# Antibody substitutions against a DUF6898 domain-containing protein

The target is a DUF6898 domain-containing protein from Alphaproteobacteria: MNYAPDTGRGAGQPVRLGEVLFEFSAVGNSVKVCAVDTDTLVEATIFGPVSAGEPALRHAALQKLRYVLRKKQAEADTNKRLYA

The starting antibody Fv, numbered sequentially along each chain: VH: QVQLTESGPGLVAPSQSLSITCTVSGFPLRPAIVHWVRQPPGKGLEWLVVIRPYDETSYNSALKSRLSISKDNSKSQVFLKMNSLQTDDTAMYYCARAQTLKYWGQGTTLTVSS VL: DIELTQSPATLSVTPGDSVSLSCRASQSISDYLHWYQQKSHESPRLLIKYANELLSGIPSRFSGSGSGTDFTLSINSVETEDFGMYFCQQNKDYPYTFGGGTKLEIK

Here is the predicted structure of the unmutated complex.
């Protein structure tokens, strides 16, 4: 089995999360779900139907949070290269 | 801007109790993870305690019997209490945020002396 | 508790030298090892998280490597602003622990 050294970070790398805080709020016939990464305090918000259920709503909010964090990391990496 | 500021009494007599406050700004305290770390003069860093969302806490094993941590989310303040102070508790006390301790306050000095 | 042992305790170097600082954990911590710089009368500054992830704003002459129990912070071509204390810290398990530090000083 051959191992390669860890060669870098960039867009598309897995984003490390701290503990994630979820808050659910009713908004009419929908549920607003706010997910916050407790390490960076970056947040993402989704809306979904009450009928989707809490696990599906948590998953969707988490996926959006990962997307937002990935985007912010990619922007930071680009700025570092441009101003290095 | 993320900012943490420690405040405390400065000088305390041995055997007394201490309360140090970390006031935060630039972020909501409720979802944040806040730590206390101390550094005796000329020595290394010693992690003391963390408070997490829902007031979950973990303590330095050697100091657990003398420490407590709490917070007031509405005032954006975290409190460190330490009992039975001795001269070797003399140190700079820092609060820091995040699991990787990226954000630090400037620290507050505690001197324990007669 | 997970003990971190840093070596050497002191490195005396001339600006322009390249150096490596060691941190060894008493048990595997995977890559949950972070490096801090502390200059006199200042708060610690996070340089590297998760063994090898350089924080934004930290000069590229700093790099980290290692996994498991043995970790290295490298500084390629030390500059005068780099002198100070360096600490490793683990967040694999509570209680979090710091190494005893390495002092980087001018020869």
């Amino acid at each position: 089995m051959n191992y390669a050294p860890d060669t870098g970070r960039g867009a598309g790398q897995p984003v490390r999360l701290g503990e994630v805080l979820f808050e659910f709020s009713a908004v009419g016939n929908s549920v607003k779900v706010c997910a916050v990464d407790t390490d960076t305090l970056v947040e993402a918000t989704i809306f979904g139907p009450v009928s989707a259920g809490e696990p599906a709503l948590r998953h969707a909010a988490l996926q959006k949070l990962r997307y937002v964090l990935r985007k912010k990391q990619a922007e930071a990496d680009t700025n570092k290269r441009l101003y290095a | 801007q993320v900012q943490l500021t420690e405040s405390g009494p400065g000088l305390v007599a041995p055997s007394q109790s201490l309360s140090i406050t970390c006031t935060v700004s630039g972020f909501p305290l409720r979802p944040a993870i806040v730590h206390w770390v101390r550094q005796p003069p000329g020595k290394g860093l010693e992690w003391l305690v963390v408070i997490r969302p829902y007031d979950e806490t973990s303590y330095n094993s050697a100091l657990k019997s003398r420490l407590s941590i709490s917070k007031d989310n509405s005032k954006s303040q975290v409190f460190l209490k330490m009992n039975s102070l001795q001269t070797d508790d003399t140190a700079m006390y820092y609060c820091a945020r995040a699991q990787t301790l990226k954000y630090w306050g400037q620290g507050t000095t505690l001197t324990v002396s007669s | 508790d997970i003990e971190l042992t840093q070596s050497p305790a002191t490195l005396s170097v001339t600006p322009g030298d390249s150096v490596s600082l060691s941190c060894r954990a008493s048990q595997s911590i995977s890559d949950y090892l972070h490096w801090y710089q502390q200059k006199s009368h200042e708060s610690p500054r996070l340089l590297i998280k998760y063994a090898n992830e350089l924080l934004s704003g930290i000069p590229s002459r700093f790099s980290g490597s290692g996994s498991g129990t043995d970790f290295t912070l490298s500084i390629n071509s030390v500059e005068t602003e780099d002198f100070g204390m360096y600490f490793c810290q683990q967040n694999k398990d509570y209680p979090y622990t710091f190494g005893g530090g390495t002092k980087l000083e001018i020869k």

All structures and outcomes here are predictions, and none has been tested by experiment.

## The CDR-L2 and CDR-H3 loops

What does light-chain Tyr50→Trp do in the starting design, which has no reliable pose from which to read contacts? The predicted effect is neutral, and the parent sequence stays. The larger ring leaves the antibody still without a convincing placement.

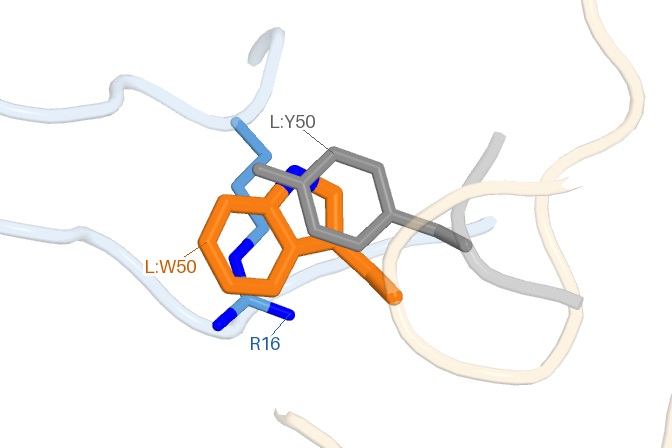
Light-chain Tyr50→Trp near target Arg16, with the old side chain gray, the new one orange and target residues blue. Only one of the repeated predictions is pictured each time, with dashes for its possible hydrogen bonds; the discussion ignores those that don't recur across predictions.

What about heavy-chain Gln99→Ser, in the same unplaced antibody? This variant is expected to be a stronger binder and becomes the parent sequence. A pose emerges in which Ser99 hydrogen-bonds to target Asp39 through both backbone and side chain. A short hydroxyl side chain probably lets both reach the carboxylate together.

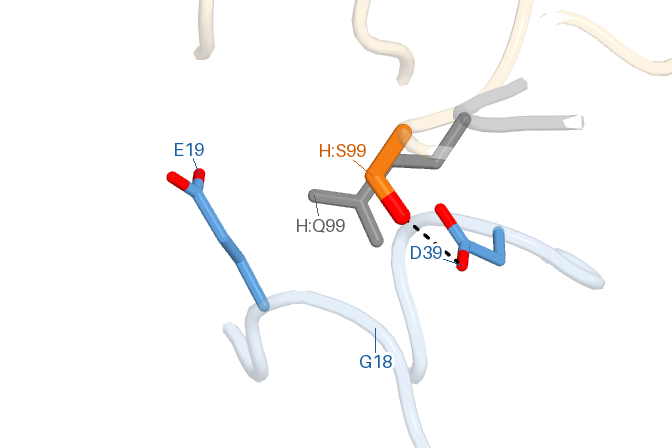
Heavy-chain Gln99→Ser with target Gly18, Glu19 and Asp39.

## CDR-H2 and neighboring loops

Heavy-chain Tyr54 lies against target Leu21, so what follows from Tyr54→Ile? The predicted effect is positive, and the substitution is kept. Yet Ile54 makes no lasting contact. Heavy-chain Pro53 gains target Thr38 while heavy-chain Ala32 loses target Leu41, an exchange that does not explain the improvement.

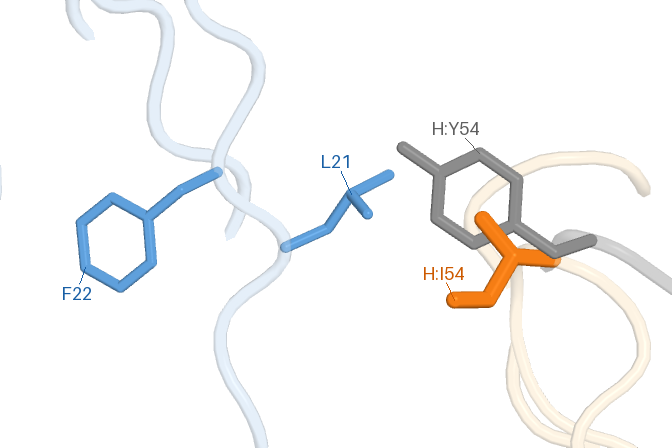
Heavy-chain Tyr54→Ile with target Leu21 and Phe22.

How does heavy-chain Arg52→Lys/Arg97→Tyr/Ser99→Val fare? Arg52 forms a salt bridge with target Glu19, Arg97 bonds to the backbone of target Asp39 and rests on target Leu41, and Ser99 holds Asp39. The variant is expected to be a much weaker binder and is dropped. No reliable pose remains. Valine lacks the hydroxyl, tyrosine the charge and lysine the broad guanidinium group, but their individual costs cannot be separated.

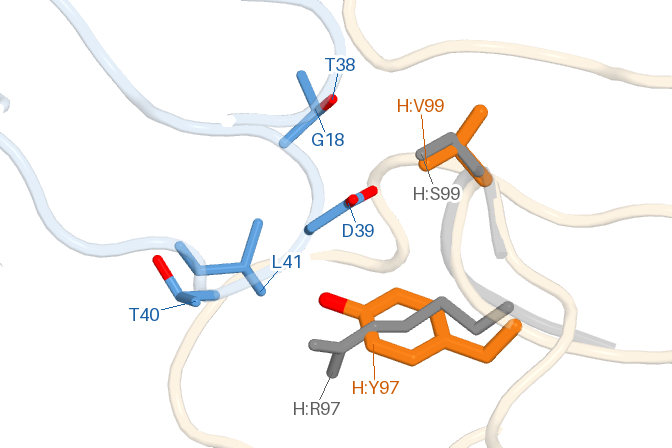
Heavy-chain Ser99→Val/Arg97→Tyr laid onto the earlier pose, with target Thr38, Asp39 and Leu41.

## Loops of both chains

What happens when heavy-chain Ser58→Asn joins light-chain Asp31→Glu/Tyr50→Trp? Ser58 has no steady partner, Asp31 forms a salt bridge with target Arg16, and Tyr50 packs against that arginine. The predicted effect is negative, so the parent sequence stands.

Asn58 stays free and Glu31 keeps the bridge. Trp50 covers target Arg16, Leu17 and Gly18 and makes a backbone hydrogen bond with Arg16, to which light-chain Asn52 also bonds. However, the pose shifts and heavy-chain Pro53 leaves target Thr38, which may offset those gains.

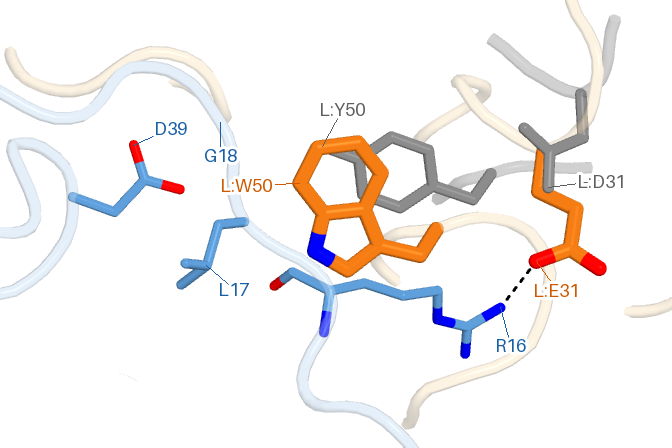
Light-chain Tyr50→Trp/Asp31→Glu with target Arg16, Leu17 and Gly18.

Heavy-chain Phe27 touches target Leu41, while heavy-chain Arg30 and Arg52 pair with target Glu23 and Glu19, respectively. What comes of Phe27→Tyr/Arg30→His/Arg52→Ser? The predicted effect is strongly negative, and the variant is discarded. It cannot be placed with confidence, plausibly because positive charge has been withdrawn from an acidic surface.

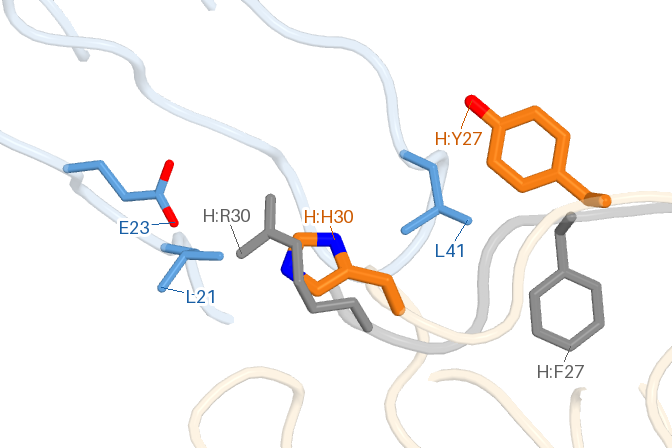
Heavy-chain Phe27→Tyr/Arg30→His laid onto the earlier pose, with target Leu21, Glu23 and Leu41.

And heavy-chain Ser99→Asn with light-chain Tyr50→Ser/Tyr94→Trp? The original residues bond to target Asp39, pack against target Arg16 and bond to target Glu19, respectively. A much weaker binder is expected, and the parent sequence remains. Again the pose is unresolved. Asparagine may be too long for serine's place, but the ring at 50 and the hydroxyl at 94 also disappear.

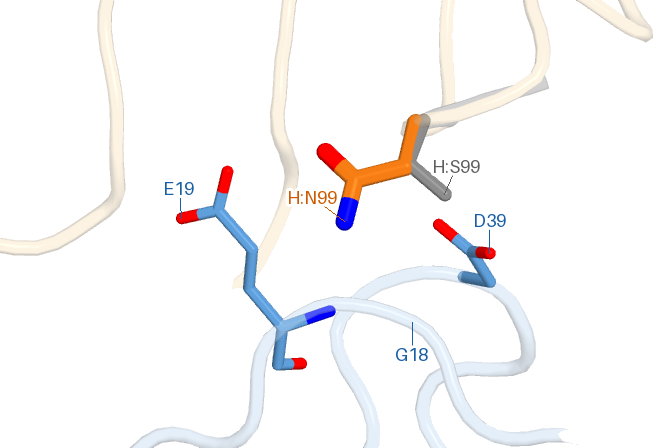
Heavy-chain Ser99→Asn laid onto the earlier pose, with target Gly18, Glu19 and Asp39.

## The heavy-chain loops

What does heavy-chain Pro31→Ile/Ile54→Tyr/Thr100→Asn bring? Pro31 rests on target Leu41, Ile54 has no steady contact, and Thr100 grazes target Asp39. The variant is expected to be a stronger binder and becomes the parent sequence.

Ile31 spans target Leu21 and Leu41, while the restored Tyr54 packs on Leu21 and hydrogen-bonds to target Glu23. Asn100 still only grazes Asp39. Better coverage of the leucines may outweigh heavy-chain Pro28 and Pro53 leaving target Leu41 and Thr38, though no substitution can be credited alone.

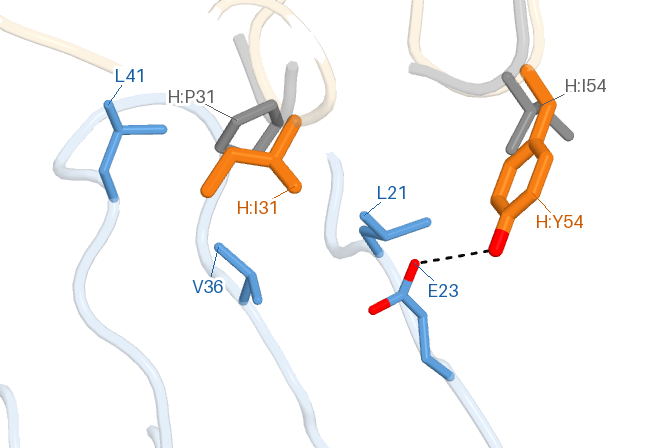
Heavy-chain Pro31→Ile/Ile54→Tyr with target Leu21, Glu23, Val36 and Leu41.

Heavy-chain Pro53 now sits against target Leu21, so what does Pro53→Trp do? The predicted effect is negative, and proline stays. Trp53 spreads over target Glu19, Val20, Leu21 and Thr38, but heavy-chain Tyr54 loses its bond to target Glu23. The bulky ring probably disturbs its neighbor's position.

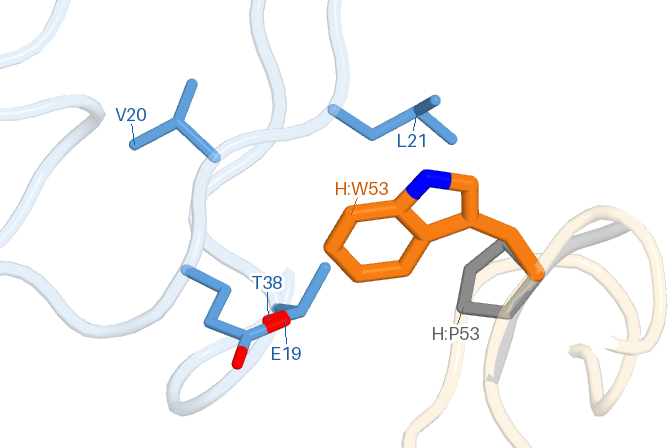
Heavy-chain Pro53→Trp with target Glu19, Val20, Leu21 and Thr38, the old binder laid onto the new pose.

## Around CDR-L2 and CDR-H3

How does heavy-chain Ser58→Asn with light-chain Asp31→Glu/Tyr50→Trp behave in this parent sequence? As before, Ser58 is free while Asp31 and Tyr50 engage target Arg16. Predicted binding is about unchanged, and the variant is not adopted.

Asn58 remains free, Glu31 keeps the salt bridge, and Trp50 again bonds to Arg16 and covers it along with target Leu17 and Gly18. Heavy-chain Arg52 and Pro53 reach target Tyr3, and Arg52 packs on target Glu19. The different outcome suggests that the surrounding heavy-chain loops matter.

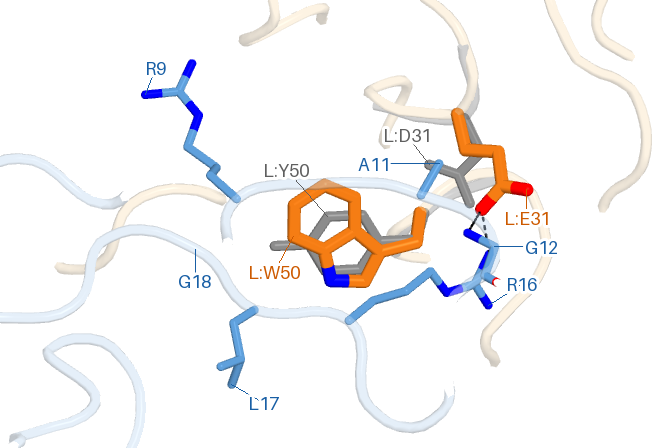
Light-chain Tyr50→Trp/Asp31→Glu with target Arg16, Leu17 and Gly18, the old binder laid onto the new pose.

What if light-chain Tyr50→Pro replaces the ring lying against target Arg16? The predicted effect is strongly negative, and tyrosine is retained. Pro50 still touches Arg16, but light-chain Glu53 loses its salt bridge to it. Proline may distort the loop, and it offers no aromatic face to the arginine.

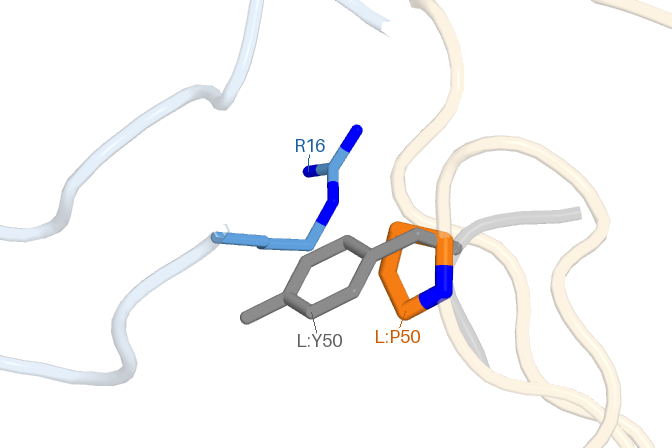
Light-chain Tyr50→Pro with target Arg16, the old binder laid onto the new pose.

What about heavy-chain Ser99→Lys/Asn100→Thr/Lys102→Glu? Ser99 bonds to target Asp39, Asn100 brushes it, and Lys102 has no steady partner. This variant is expected to be a far weaker binder and is set aside. It has no dependable pose. Lys99 complements the aspartate in charge but may be too long, and Glu102 adds an acid to a loop facing an acidic patch.

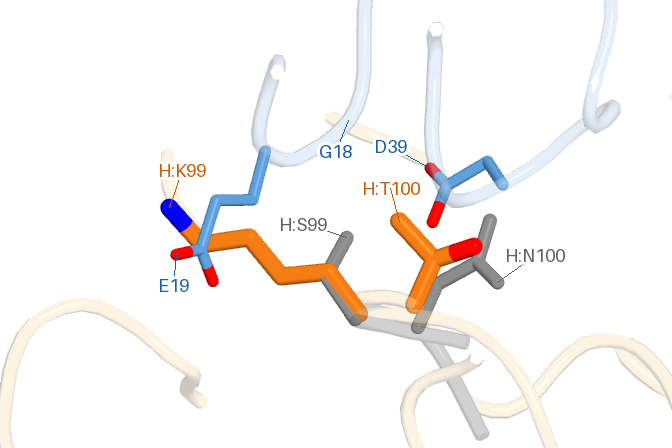
Heavy-chain Ser99→Lys/Asn100→Thr with target Gly18, Glu19 and Asp39.

Where does light-chain Ile29→Val/Asp31→Glu/Tyr50→Trp lead? Ile29 makes no steady target contact, while Asp31 and Tyr50 meet target Arg16. The predicted effect is positive, making this the parent sequence.

Glu31 now packs against Arg16 as well as pairing with it, and Trp50 makes its backbone bond and covers target Arg16 through Gly18. Light-chain Asn52 bonds to Arg16, light-chain Glu53 packs on it, and light-chain Tyr94 settles against target Glu19. Val29 stays off the target. Since Glu31 and Trp50 brought no predicted gain alongside heavy-chain Asn58, either Val29 helps indirectly or Asn58 was a burden.

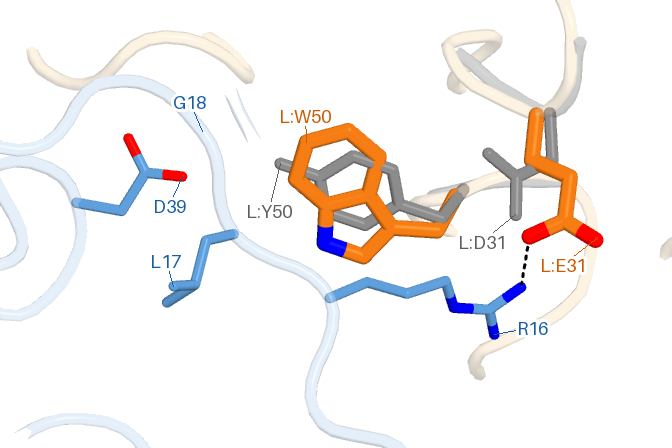
Light-chain Tyr50→Trp/Asp31→Glu with target Arg16, Leu17 and Gly18, the old binder laid onto the new pose.

## Across the heavy-chain and light-chain surfaces

What results from heavy-chain Ile31→Val/Asn100→Thr with light-chain Glu31→Asp? Ile31 spans target Leu21 and Leu41, Asn100 skims target Asp39, and Glu31 packs and pairs with target Arg16. A weaker binder is expected, so the parent sequence holds.

Val31 keeps Leu21 but trades Leu41 for target Val36, and Thr100 still skims Asp39. Asp31 retains only the salt bridge, while light-chain Trp50 loses its backbone bond and its reach to target Leu17 and Gly18. Shorter side chains seem to loosen both patches.

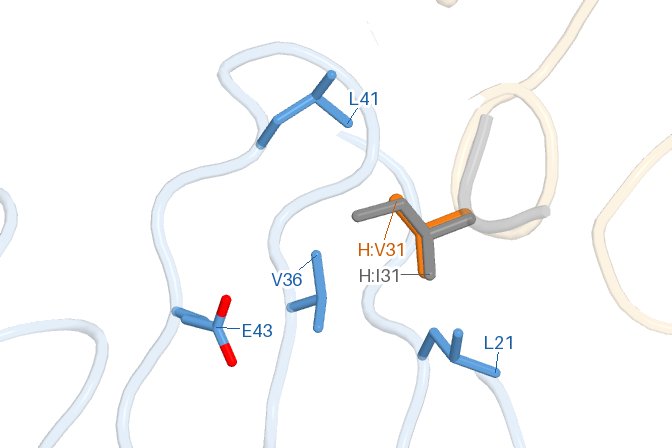
Heavy-chain Ile31→Val with target Leu21, Val36 and Leu41.

How about heavy-chain Ile31→Val/Arg97→Glu with light-chain Tyr96→Lys? Ile31 covers both target leucines, Arg97 holds target Leu41 and the Asp39 backbone, and Tyr96 grazes target Glu19. The predicted effect is strongly negative, and nothing is carried forward.

Val31 touches only target Leu21, Glu97 just brushes target Thr38, and Lys96 finds no partner. Heavy-chain Tyr54 loses its bond to target Glu23, and light-chain Trp50 leaves target Gly18. Charge reversal beside Asp39 is a likely contributor, though it is not isolated.

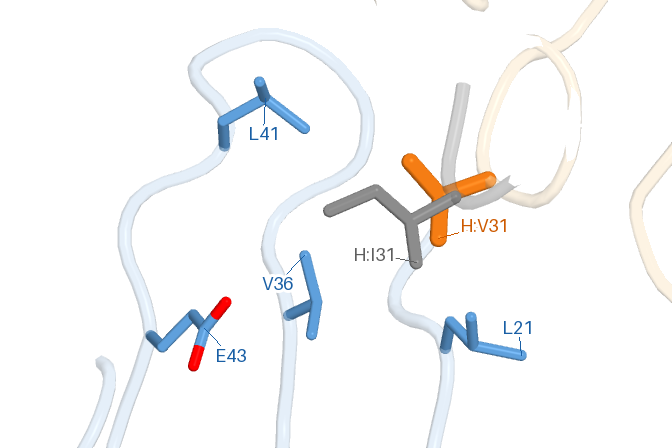
Heavy-chain Ile31→Val with target Leu21, Val36 and Leu41.

What does heavy-chain Asn100→Leu with light-chain Tyr32→Ala/Asn52→Gln do? Asn100 grazes target Asp39, Tyr32 has no steady target contact, and Asn52 bonds to target Arg16. The variant is expected to be a much weaker binder and is not kept.

Leu100 still grazes Asp39 and Ala32 stays clear, but Gln52 loses its bond to Arg16, as does light-chain Trp50. Glutamine may overshoot, or Tyr32 may have been supporting the neighboring loop.

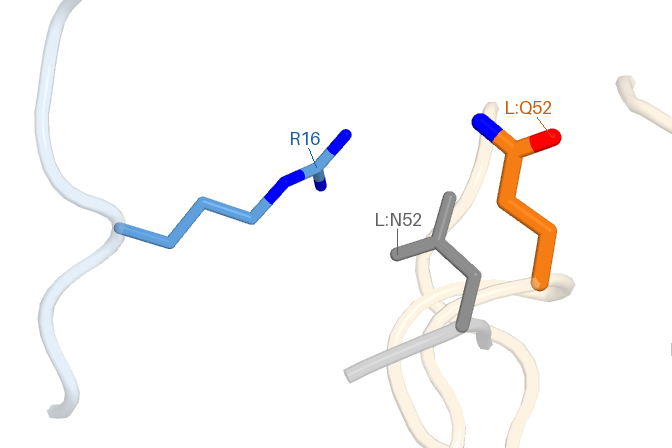
Light-chain Asn52→Gln with target Arg16.

## The interface as a whole

The best design carries heavy-chain Pro31→Ile/Gln99→Ser/Thr100→Asn and light-chain Ile29→Val/Asp31→Glu/Tyr50→Trp: VH: QVQLTESGPGLVAPSQSLSITCTVSGFPLRIAIVHWVRQPPGKGLEWLVVIRPYDETSYNSALKSRLSISKDNSKSQVFLKMNSLQTDDTAMYYCARASNLKYWGQGTTLTVSS VL: DIELTQSPATLSVTPGDSVSLSCRASQSVSEYLHWYQQKSHESPRLLIKWANELLSGIPSRFSGSGSGTDFTLSINSVETEDFGMYFCQQNKDYPYTFGGGTKLEIK

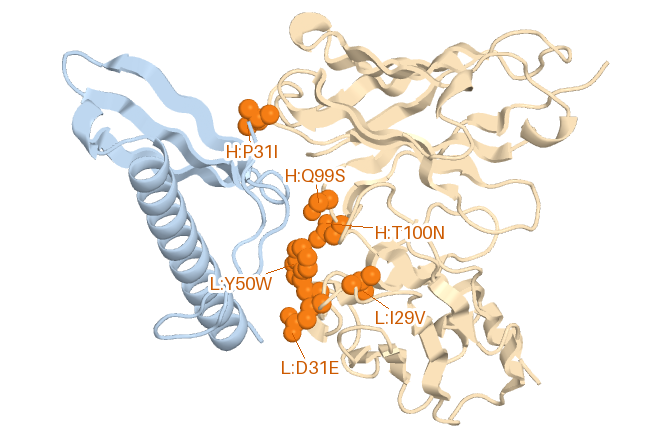
The final complex, with the target pale blue, the binder pale orange and side chains that differ from the start as orange spheres.

This design is expected to be a far stronger binder than the start, although its modelled interface is only moderately certain.

The predictions favor hydrogen-bond donors and positive charge facing the target's acids. Heavy-chain Ser99, the clearest single gain, and Arg97 hold target Asp39. Heavy-chain Arg52 and light-chain Tyr94 meet target Glu19, while heavy-chain Arg30 and Tyr54 meet target Glu23. The target's Leu21 and Leu41 suit hydrophobic cover from heavy-chain Phe27, Ile31, Pro53 and Tyr54. Target Arg16 suits an aromatic ring at light-chain 50, supported by light-chain Glu31, Asn52 and Glu53.

The predictions argue against tryptophan at heavy-chain 53 and proline at light-chain 50. On evidence from combined substitutions, they also discourage replacing heavy-chain Ser99 or the interface arginines, or shortening residue 31 of either chain. Extra contacts are best distrusted when they cost a neighbor its hydrogen bond.